Editing a nanobody against a bacterial URI domain protein

The target is a putative bacterial endonuclease containing a URI domain.

Target sequence: MAAMAAAKSDVWFVYVARCADRTLYTGIARDVATRIAQHDAGKGARYTRGRGPLVVCAVRRCKSKTEALRLEIAVKKLPREEKEVLHDARRFRALARKLESERTQPKARARSKMKA

Starting nanobody sequence: EVQLVESGGGLVQPGGSLRLSCAASGFTFGDIIYSWVRQAPGKGLEWVAVIVLSNGDTDYVDSVKGRFTISRDNAKKSLYLQMNSLRAEDTAVYYCARRELKISDDSVEDRMVRGQGTLVTVSS

This is the structural model for those sequences.
């Protein structure tokens, strides 16, 4: 238990899957295989119901659920053509880095006022 | 190289039962998902039942829940679908599918192999 917990205790994946009707679905999971099986059986999400089978096109491992949720939101906001390039790990990584950079940079106006 | 051979289809009256079998060659460990998928005349594919080998989780489409049971026999490398209380709307070609889903930090391989299918006709 401890060894399995240490290896997987807070790991989450963001995944992008193509539905049978070729629409793209974005989700998060600790175990993507189990989650995809649920989607295929119509138990995963309302959006994917009746649209199986899902083909996983892109994944990204995240260090926490919070990181995965932020990245999921960002992916969902992308135009379709930008979602389709996320199979390239460099593109997916670049998106994740951009989000982390934006989270850690304070607003210039706010910093000026606080300095005074 | 991986082959799936379905059997057990046929003509059955409403309310009857059938047991479908799927023989798999090329046994692979890991993230393997087996499914039964059906295609009714003039319709698209519908997932019927799924089993995840790594943890034994199963799931079913609502229309067959309580009537159909997916199971496996690892020693015989076989997958089964027990179908009870059959209805006319269960008429379809039933396919066995094997899905290997391998995931690393930033890459995924998702391969699916499907058999040729076995016809189930439910008619009086």
């Amino acid at each position: 238990m401890a060894a399995m917990a240490a290896a997987k205790s807070d790991v989450w994946f963001v995944y992008v899957a193509r539905c049978a009707d070729r629409t793209l679905y974005t989700g998060i999971a600790r175990d993507v295989a189990t989650r995809i099986a649920q989607h295929d059986a119509g138990k995963g999400a309302r959006y994917t119901r009746g649209r199986g089978p899902l083909v996983v096109c892109a994944v990204r491992r995240c260090k926490s659920k919070t990181e995965a949720l932020r990245l999921e939101i960002a992916v969902k906001k992308l135009p379709r053509e930008e979602k389709e390039v996320l199979h390239d790990a460099r593109r997916f990584r670049a998106l994740a880095r951009k989000l982390e950079s934006e989270r850690t940079q304070p607003k210039a106006r706010a910093r000026s006022k606080m300095k005074a | 190289e991986v082959q799936l051979v379905e059997s057990g289809g046929g003509l059955v009256q409403p309310g009857g039962s059938l047991r479908l079998s799927c023989a798999a060659s090329g046994f692979t460990f890991g993230d393997i998902i087996y499914s039964w998928v059906r295609q009714a005349p003039g319709k698209g594919l519908e997932w019927v039942a799924v089993i995840v080998l790594s943890n034994g989780d199963t799931d079913y489409v609502d229309s067959v829940k309580g009537r159909f049971t997916i199971s496996r026999d690892n020693a015989k490398k076989s997958l089964y679908l027990q179908m009870n209380s059959l209805r006319a709307e269960d008429t379809a070609v039933y396919y066995c599918a094997r899905r290997e889903l391998k995931i690393s930090d930033d890459s995924v391989e998702d391969r699916m192999v499907r058999g040729q299918g076995t016809l189930v006709t439910v008619s009086s």

All structures and outcomes here are computed predictions, so real binding may differ.

The first candidate is R99Y+D105I+S107R, all in the binder's CDR3 (numbering is sequential along each chain). The starting design has no reliable placement on the target, so the old residues have no assignable contacts. The predicted effect is unfavorable for binding. The variant can't be placed reliably either, and no single edit can be blamed. The starting design remains the current lead.

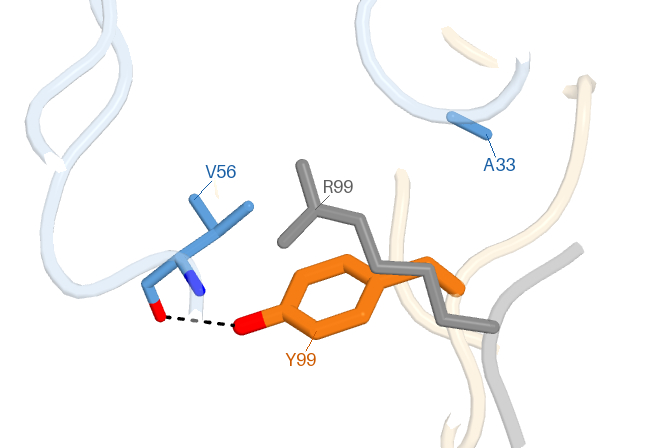
R99Y near target A33 and V56, with the old binder overlaid on the new pose, the old side chain in gray, the new one in orange and target residues in blue. The close-ups each come from a single predicted structure, whose polar contacts are dashed; only those that persist from model to model count as bonds in the text.

D110E lengthens an acidic CDR3 side chain, whose partners are unknown, by one methylene. This variant is expected to bind about as well as the current lead. Its position on the target is still uncertain, and extra reach with the same charge seems to add little.

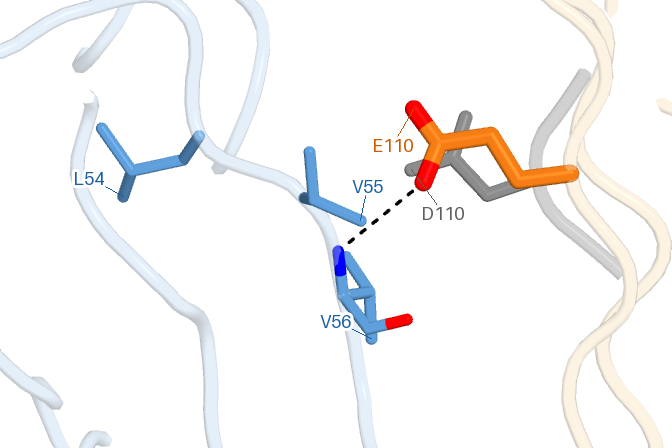
D110E beside target L54, V55 and V56.

R99T swaps a long, positive CDR3 residue, also without known partners, for a short, neutral one. Carrying it, the binder is predicted to bind worse than the current lead. No trustworthy complex emerges, so the loss of length or charge is only a possible cause.

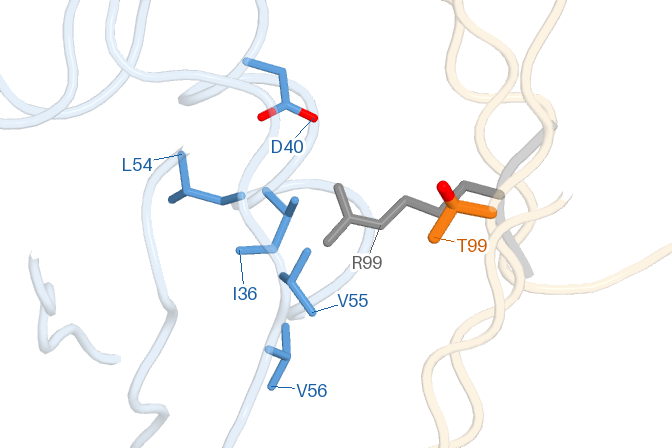
R99T with target I36, D40, L54, V55 and V56.

L101F puts an aromatic ring in place of a CDR3 leucine whose contacts are unresolved. The computed affinity holds steady. The binding mode remains unclear, so this says little about the room around position 101, and the edit is dropped.

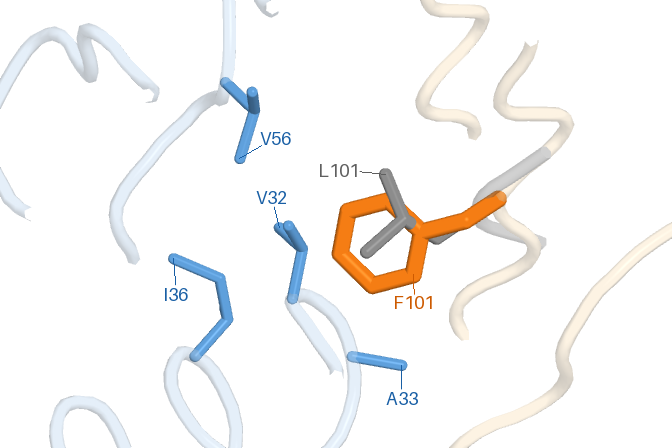
L101F with target V32, A33, I36 and V56.

F29S+L53E+R99Q changes one residue in each CDR, again with no dependable contacts to start from. The model makes this a worse binder than the current lead. There is no settled complex to explain why, although every candidate so far that removes the positive charge at 99 has lost ground.

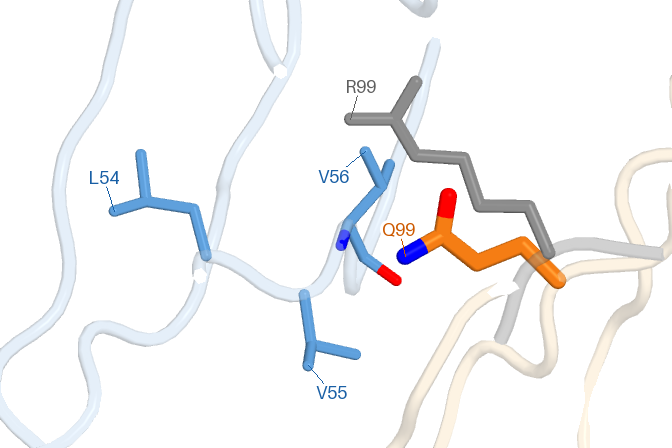
R99Q near target L54, V55 and V56, with the old binder overlaid on the new pose.

S104N exchanges a CDR3 serine with no established contacts for a somewhat larger polar residue. The expected effect on binding is neutral. The placement stays uncertain, and S104 is kept.

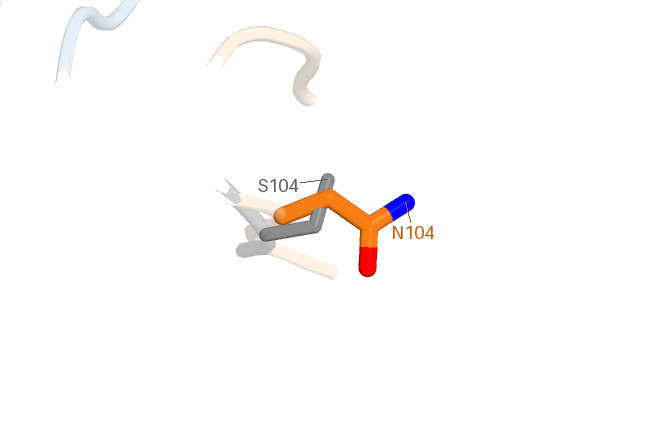
S104N, with no target residue close enough to be drawn.

D110Y replaces the still unplaced CDR3 aspartate with a bulky, neutral aromatic. The variant is predicted to bind the target worse. It gives no reliable contacts to interpret, but simply removing the charge at 110 is apparently not enough.

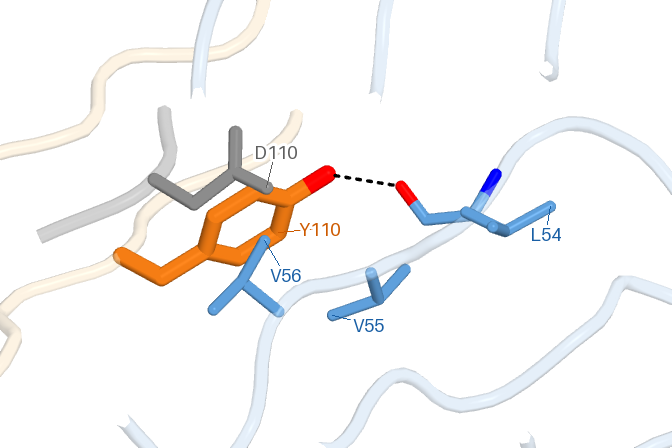
D110Y beside target L54, V55 and V56.

D110Q gives the same aspartate's position a flexible, neutral amide. With this edit, the binder is modelled to bind far better than the current lead. There is now a credible complex, in which Q110 rests against target V55 and V56 and hydrogen bonds to the V56 backbone. An amide suits an exposed strand backbone, and may fit here more easily than a charged glutamate or a bulky tyrosine. With no earlier pose to compare, that is a tentative reading for this sequence background. This candidate becomes the current lead.

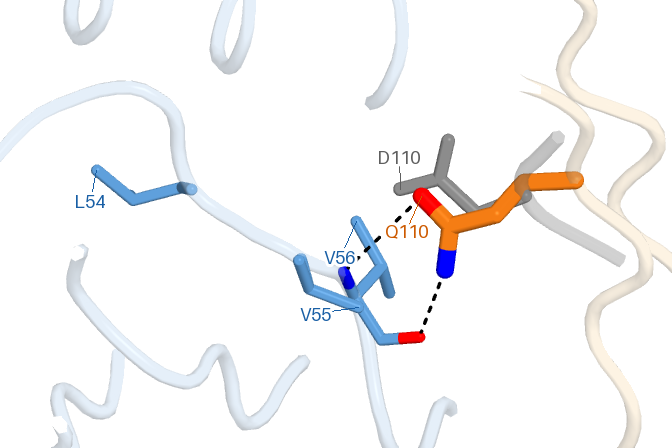
D110Q beside target L54, V55 and V56.

D59F edits a CDR2 aspartate that lies against target A41 and K43. Predicted affinity improves. F59 lies along the target helix on T34, A37 and Q38, and the backbone of binder Y60 gains a hydrogen bond to target K43. The ring probably covers the small alanine and the nonpolar parts of its neighbors, a surface poorly suited to a carboxylate. The edit is carried forward.

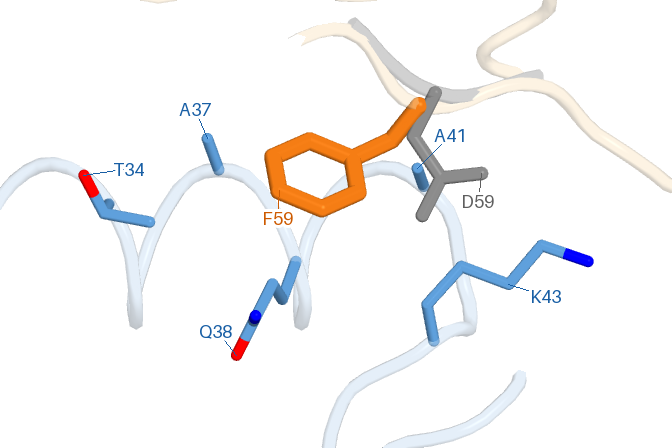
D59F with target T34, A37, Q38, A41 and K43.

The next candidate is D31S+D57I+F59P. In CDR1, binder D31 touches target A33 and sits near the target's own D31, a like charge. In CDR2, D57 grazes target T34, while F59 covers T34, A37 and Q38. The result is predicted to be as good a binder as the current lead. S31 only brushes target A33, I57 settles on T34, and P59 meets A37, Q38 and A41, while binder Q110 stops packing against target V56. Relief of the repulsion and better contact at 57 may offset packing lost elsewhere. None of these edits is kept.

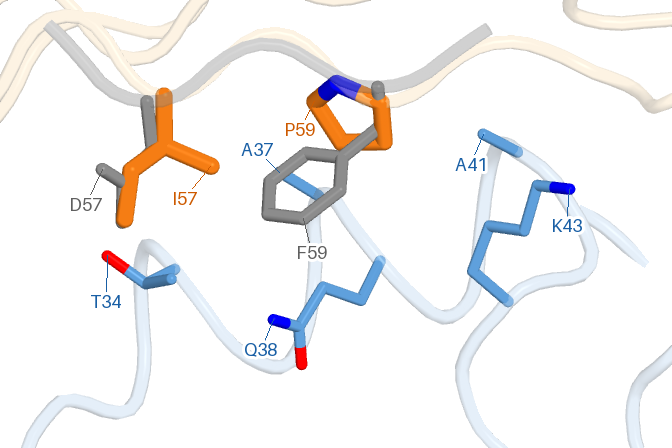
F59P and D57I with target T34, A37, Q38, A41 and K43.

In F29S+R99K+Q110D, the old CDR1 residue F29 has no consistent target contact. R99 leans on target I36, forms a salt bridge with D40 and hydrogen bonds to the L54 backbone, and Q110 sits on target V55 and V56. The computed effect is favorable for binding, and all three edits enter the current lead.

K99 keeps the I36 and L54 interactions without the salt bridge. D110 touches V55 and keeps the V56 backbone hydrogen bond, while S29 stays off the interface. Elsewhere, binder V108 gains target C57 and A58, the two D31 residues are no longer close, and binder I103 loses target V59. A shift of CDR3 along the strand may explain the gain, but no edit can be credited alone. Notice that 110 is back to its starting residue: glutamine's earlier benefit seems to depend on the surrounding sequence, since aspartate can bond to the same backbone here.

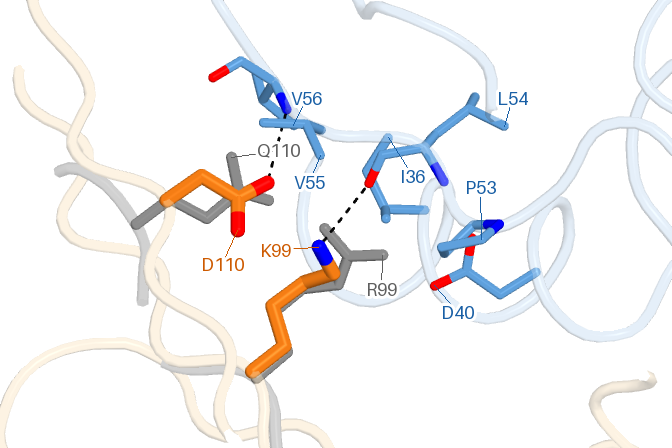
R99K and Q110D with target I36, D40, P53, L54, V55 and V56.

S107T adds a methyl group to a CDR3 serine that just reaches target V59. The variant is expected to bind about as well as the current lead. T107 makes the same glancing contact, so the methyl probably buries little surface. S107 stays.

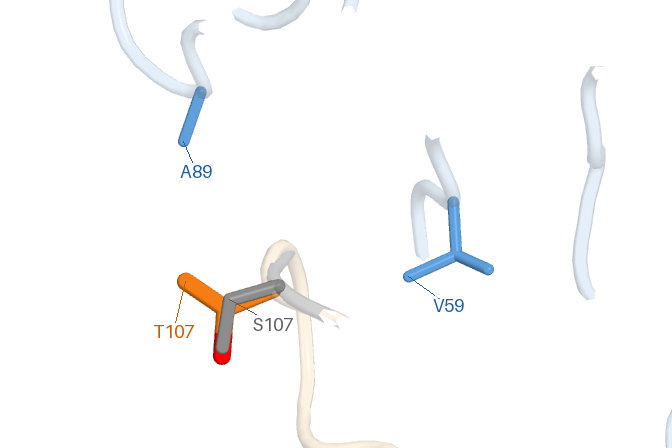
S107T near target V59 and A89.

F59D restores the original aspartate in place of the ring covering target T34, A37 and Q38. Carrying it, the binder is predicted to bind far worse than the current lead. D59 turns back to target A41 and K43, giving up the ring's patch of helix. Single edits in both directions now favor phenylalanine over aspartate, most likely because of that packing, and F59 is retained.

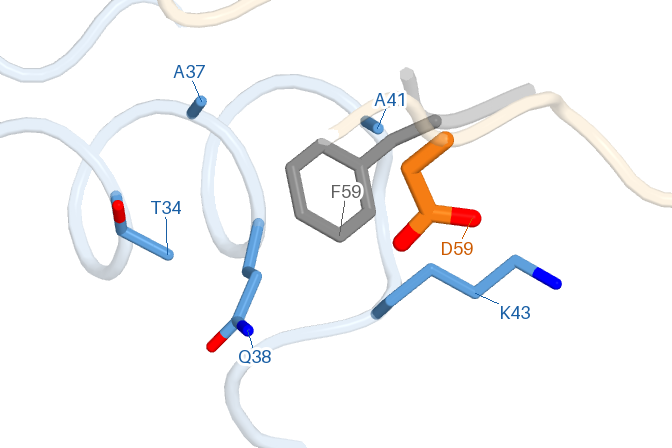
F59D with target T34, A37, Q38, A41 and K43.

L53E+D57Y+L101I spans CDR2 and CDR3. L53 has no lasting target contact, D57 skims target T34, and L101 rests on target A33 and V56. The modelled affinity improves, making this the current lead. E53 remains off the interface, Y57 lies against T34, and I101 contacts A33 and I36. Binder I103 regains target V59 and binder D110 now packs against target V56, while binder D105 loses its packing and backbone hydrogen bond with target R61. Fuller coverage of the helix plausibly outweighs that loss, though the edits' contributions can't be separated.

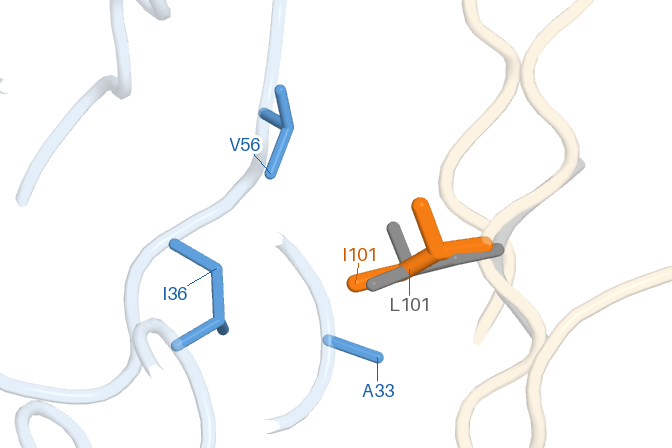
L101I with target A33, I36 and V56.

I33W greatly enlarges a CDR1 residue nestled against target A33, I36 and A37. In the prediction, this is a far worse binder than the current lead. W33 touches the same residues, while binder K99 leaves target I36 and gains a salt bridge with D40. The indole may crowd a site that isoleucine already fills, displacing the lysine. The added salt bridge does not rescue the candidate, and I33 stays.

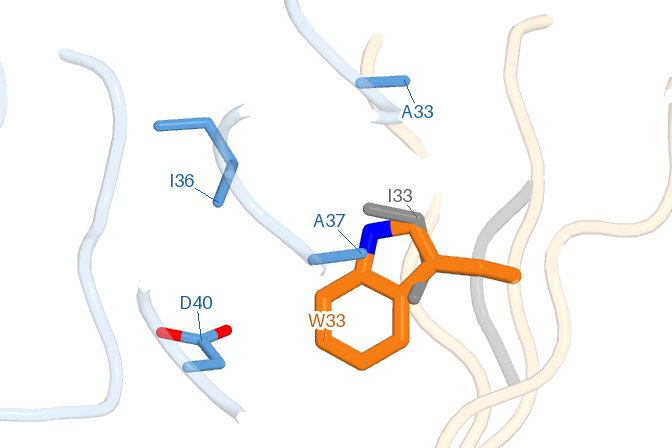
Binder edit I33W with target A33, I36, A37 and D40.

I101Y+I103M+V108Q replaces three branched hydrophobic residues in CDR3. I101 sits on target A33 and I36, I103 on V32 and V59, and V108 along the strand from V56 to V59. The predicted effect is strongly unfavorable for binding. The binder can no longer be placed with confidence, so there are no new contacts to read. Extra bulk and polarity probably disrupt the fit to this nonpolar surface, but which edit matters most is unknown. The current lead is unchanged.

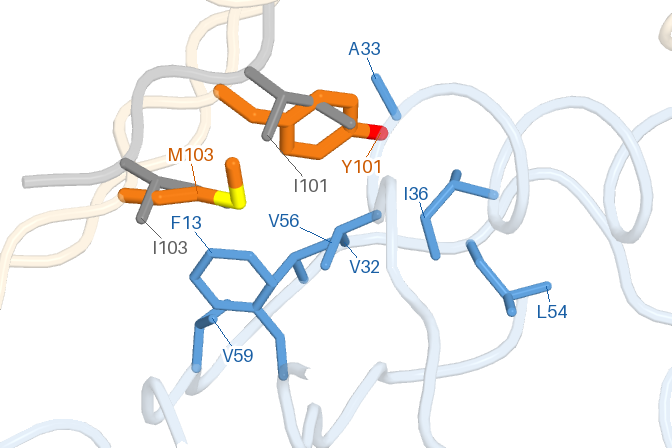
I101Y and I103M with target F13, V32, A33, I36, L54, V56 and V59.

I103Y changes only the CDR3 isoleucine that contacts target V32 and V59. The variant is predicted to bind the target far worse. Y103 keeps both partners and also reaches target F13, while binder I101 trades target A33 for V56. These contacts don't by themselves explain so large a drop. The ring may push the loop out of position or bury its hydroxyl without a partner. The edit is discarded.

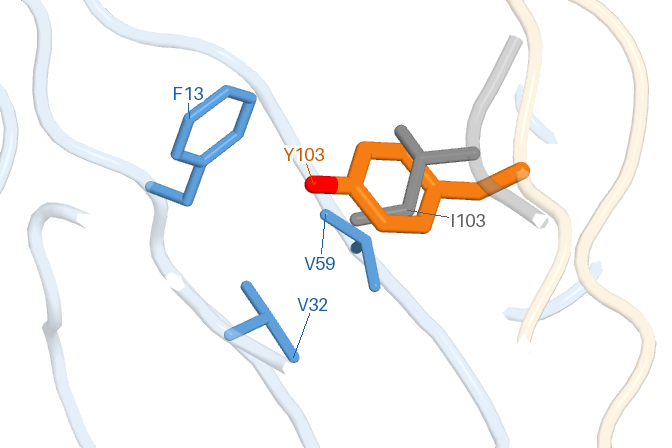
I103Y with target F13, V32 and V59.

The best design overall is the one produced by L53E+D57Y+L101I. Relative to the start it carries F29S+L53E+D57Y+D59F+R99K+L101I, with 110 back at aspartate. It has a confidently modelled interface and is predicted to bind far better than the starting nanobody.

Final sequence: EVQLVESGGGLVQPGGSLRLSCAASGFTSGDIIYSWVRQAPGKGLEWVAVIVESNGYTFYVDSVKGRFTISRDNAKKSLYLQMNSLRAEDTAVYYCARKEIKISDDSVEDRMVRGQGTLVTVSS

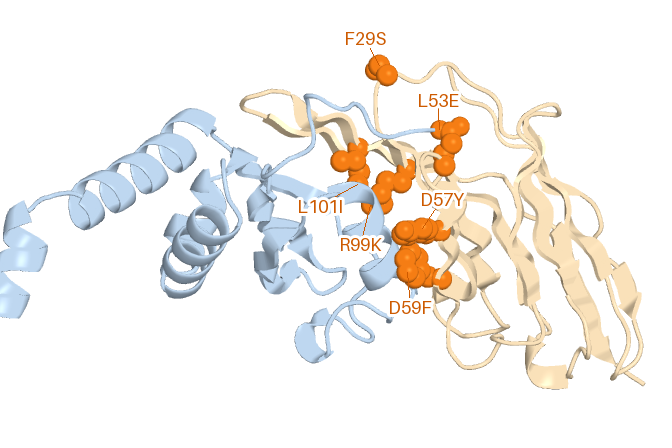
The whole final complex, with the target in pale blue, the binder in pale orange and side chains that differ from the start as orange spheres.

For this target, the predictions favor a binder that covers both the helix from V32 to A41 and the strand from V55 to V59. Compact, branched hydrophobic side chains carry the center: binder I33 and I101 on the helix, I103 between helix and strand, and V108 along the strand. Aromatics suit the CDR2 side, around target T34, A37 and Q38. The evidence is strongest for F59, although proline is tolerated there in one combination, and Y57 arrives only alongside other edits.

Polar contacts to the target backbone accompany this packing. Position 99 appears to prefer a long, positive side chain that reaches target L54, with the D40 salt bridge dispensable. Position 110 bonds to target V56 as glutamine or aspartate, depending on the background. The final model also has binder W47 on target D40 and P53, V50 on A37 and A41, N55 bonding to T34, Y60 and D62 engaging K43, and D106 on A89, though no edit tests these.

The predictions argue against tryptophan at 33, tyrosine at 103 and aspartate at 59, and against making the hydrophobic CDR3 residues bulkier and more polar together. In the starting background they also disfavor neutral replacements at 99 and tyrosine at 110. At the center of this interface, they favor a side chain that fits over a larger one that reaches more of the target.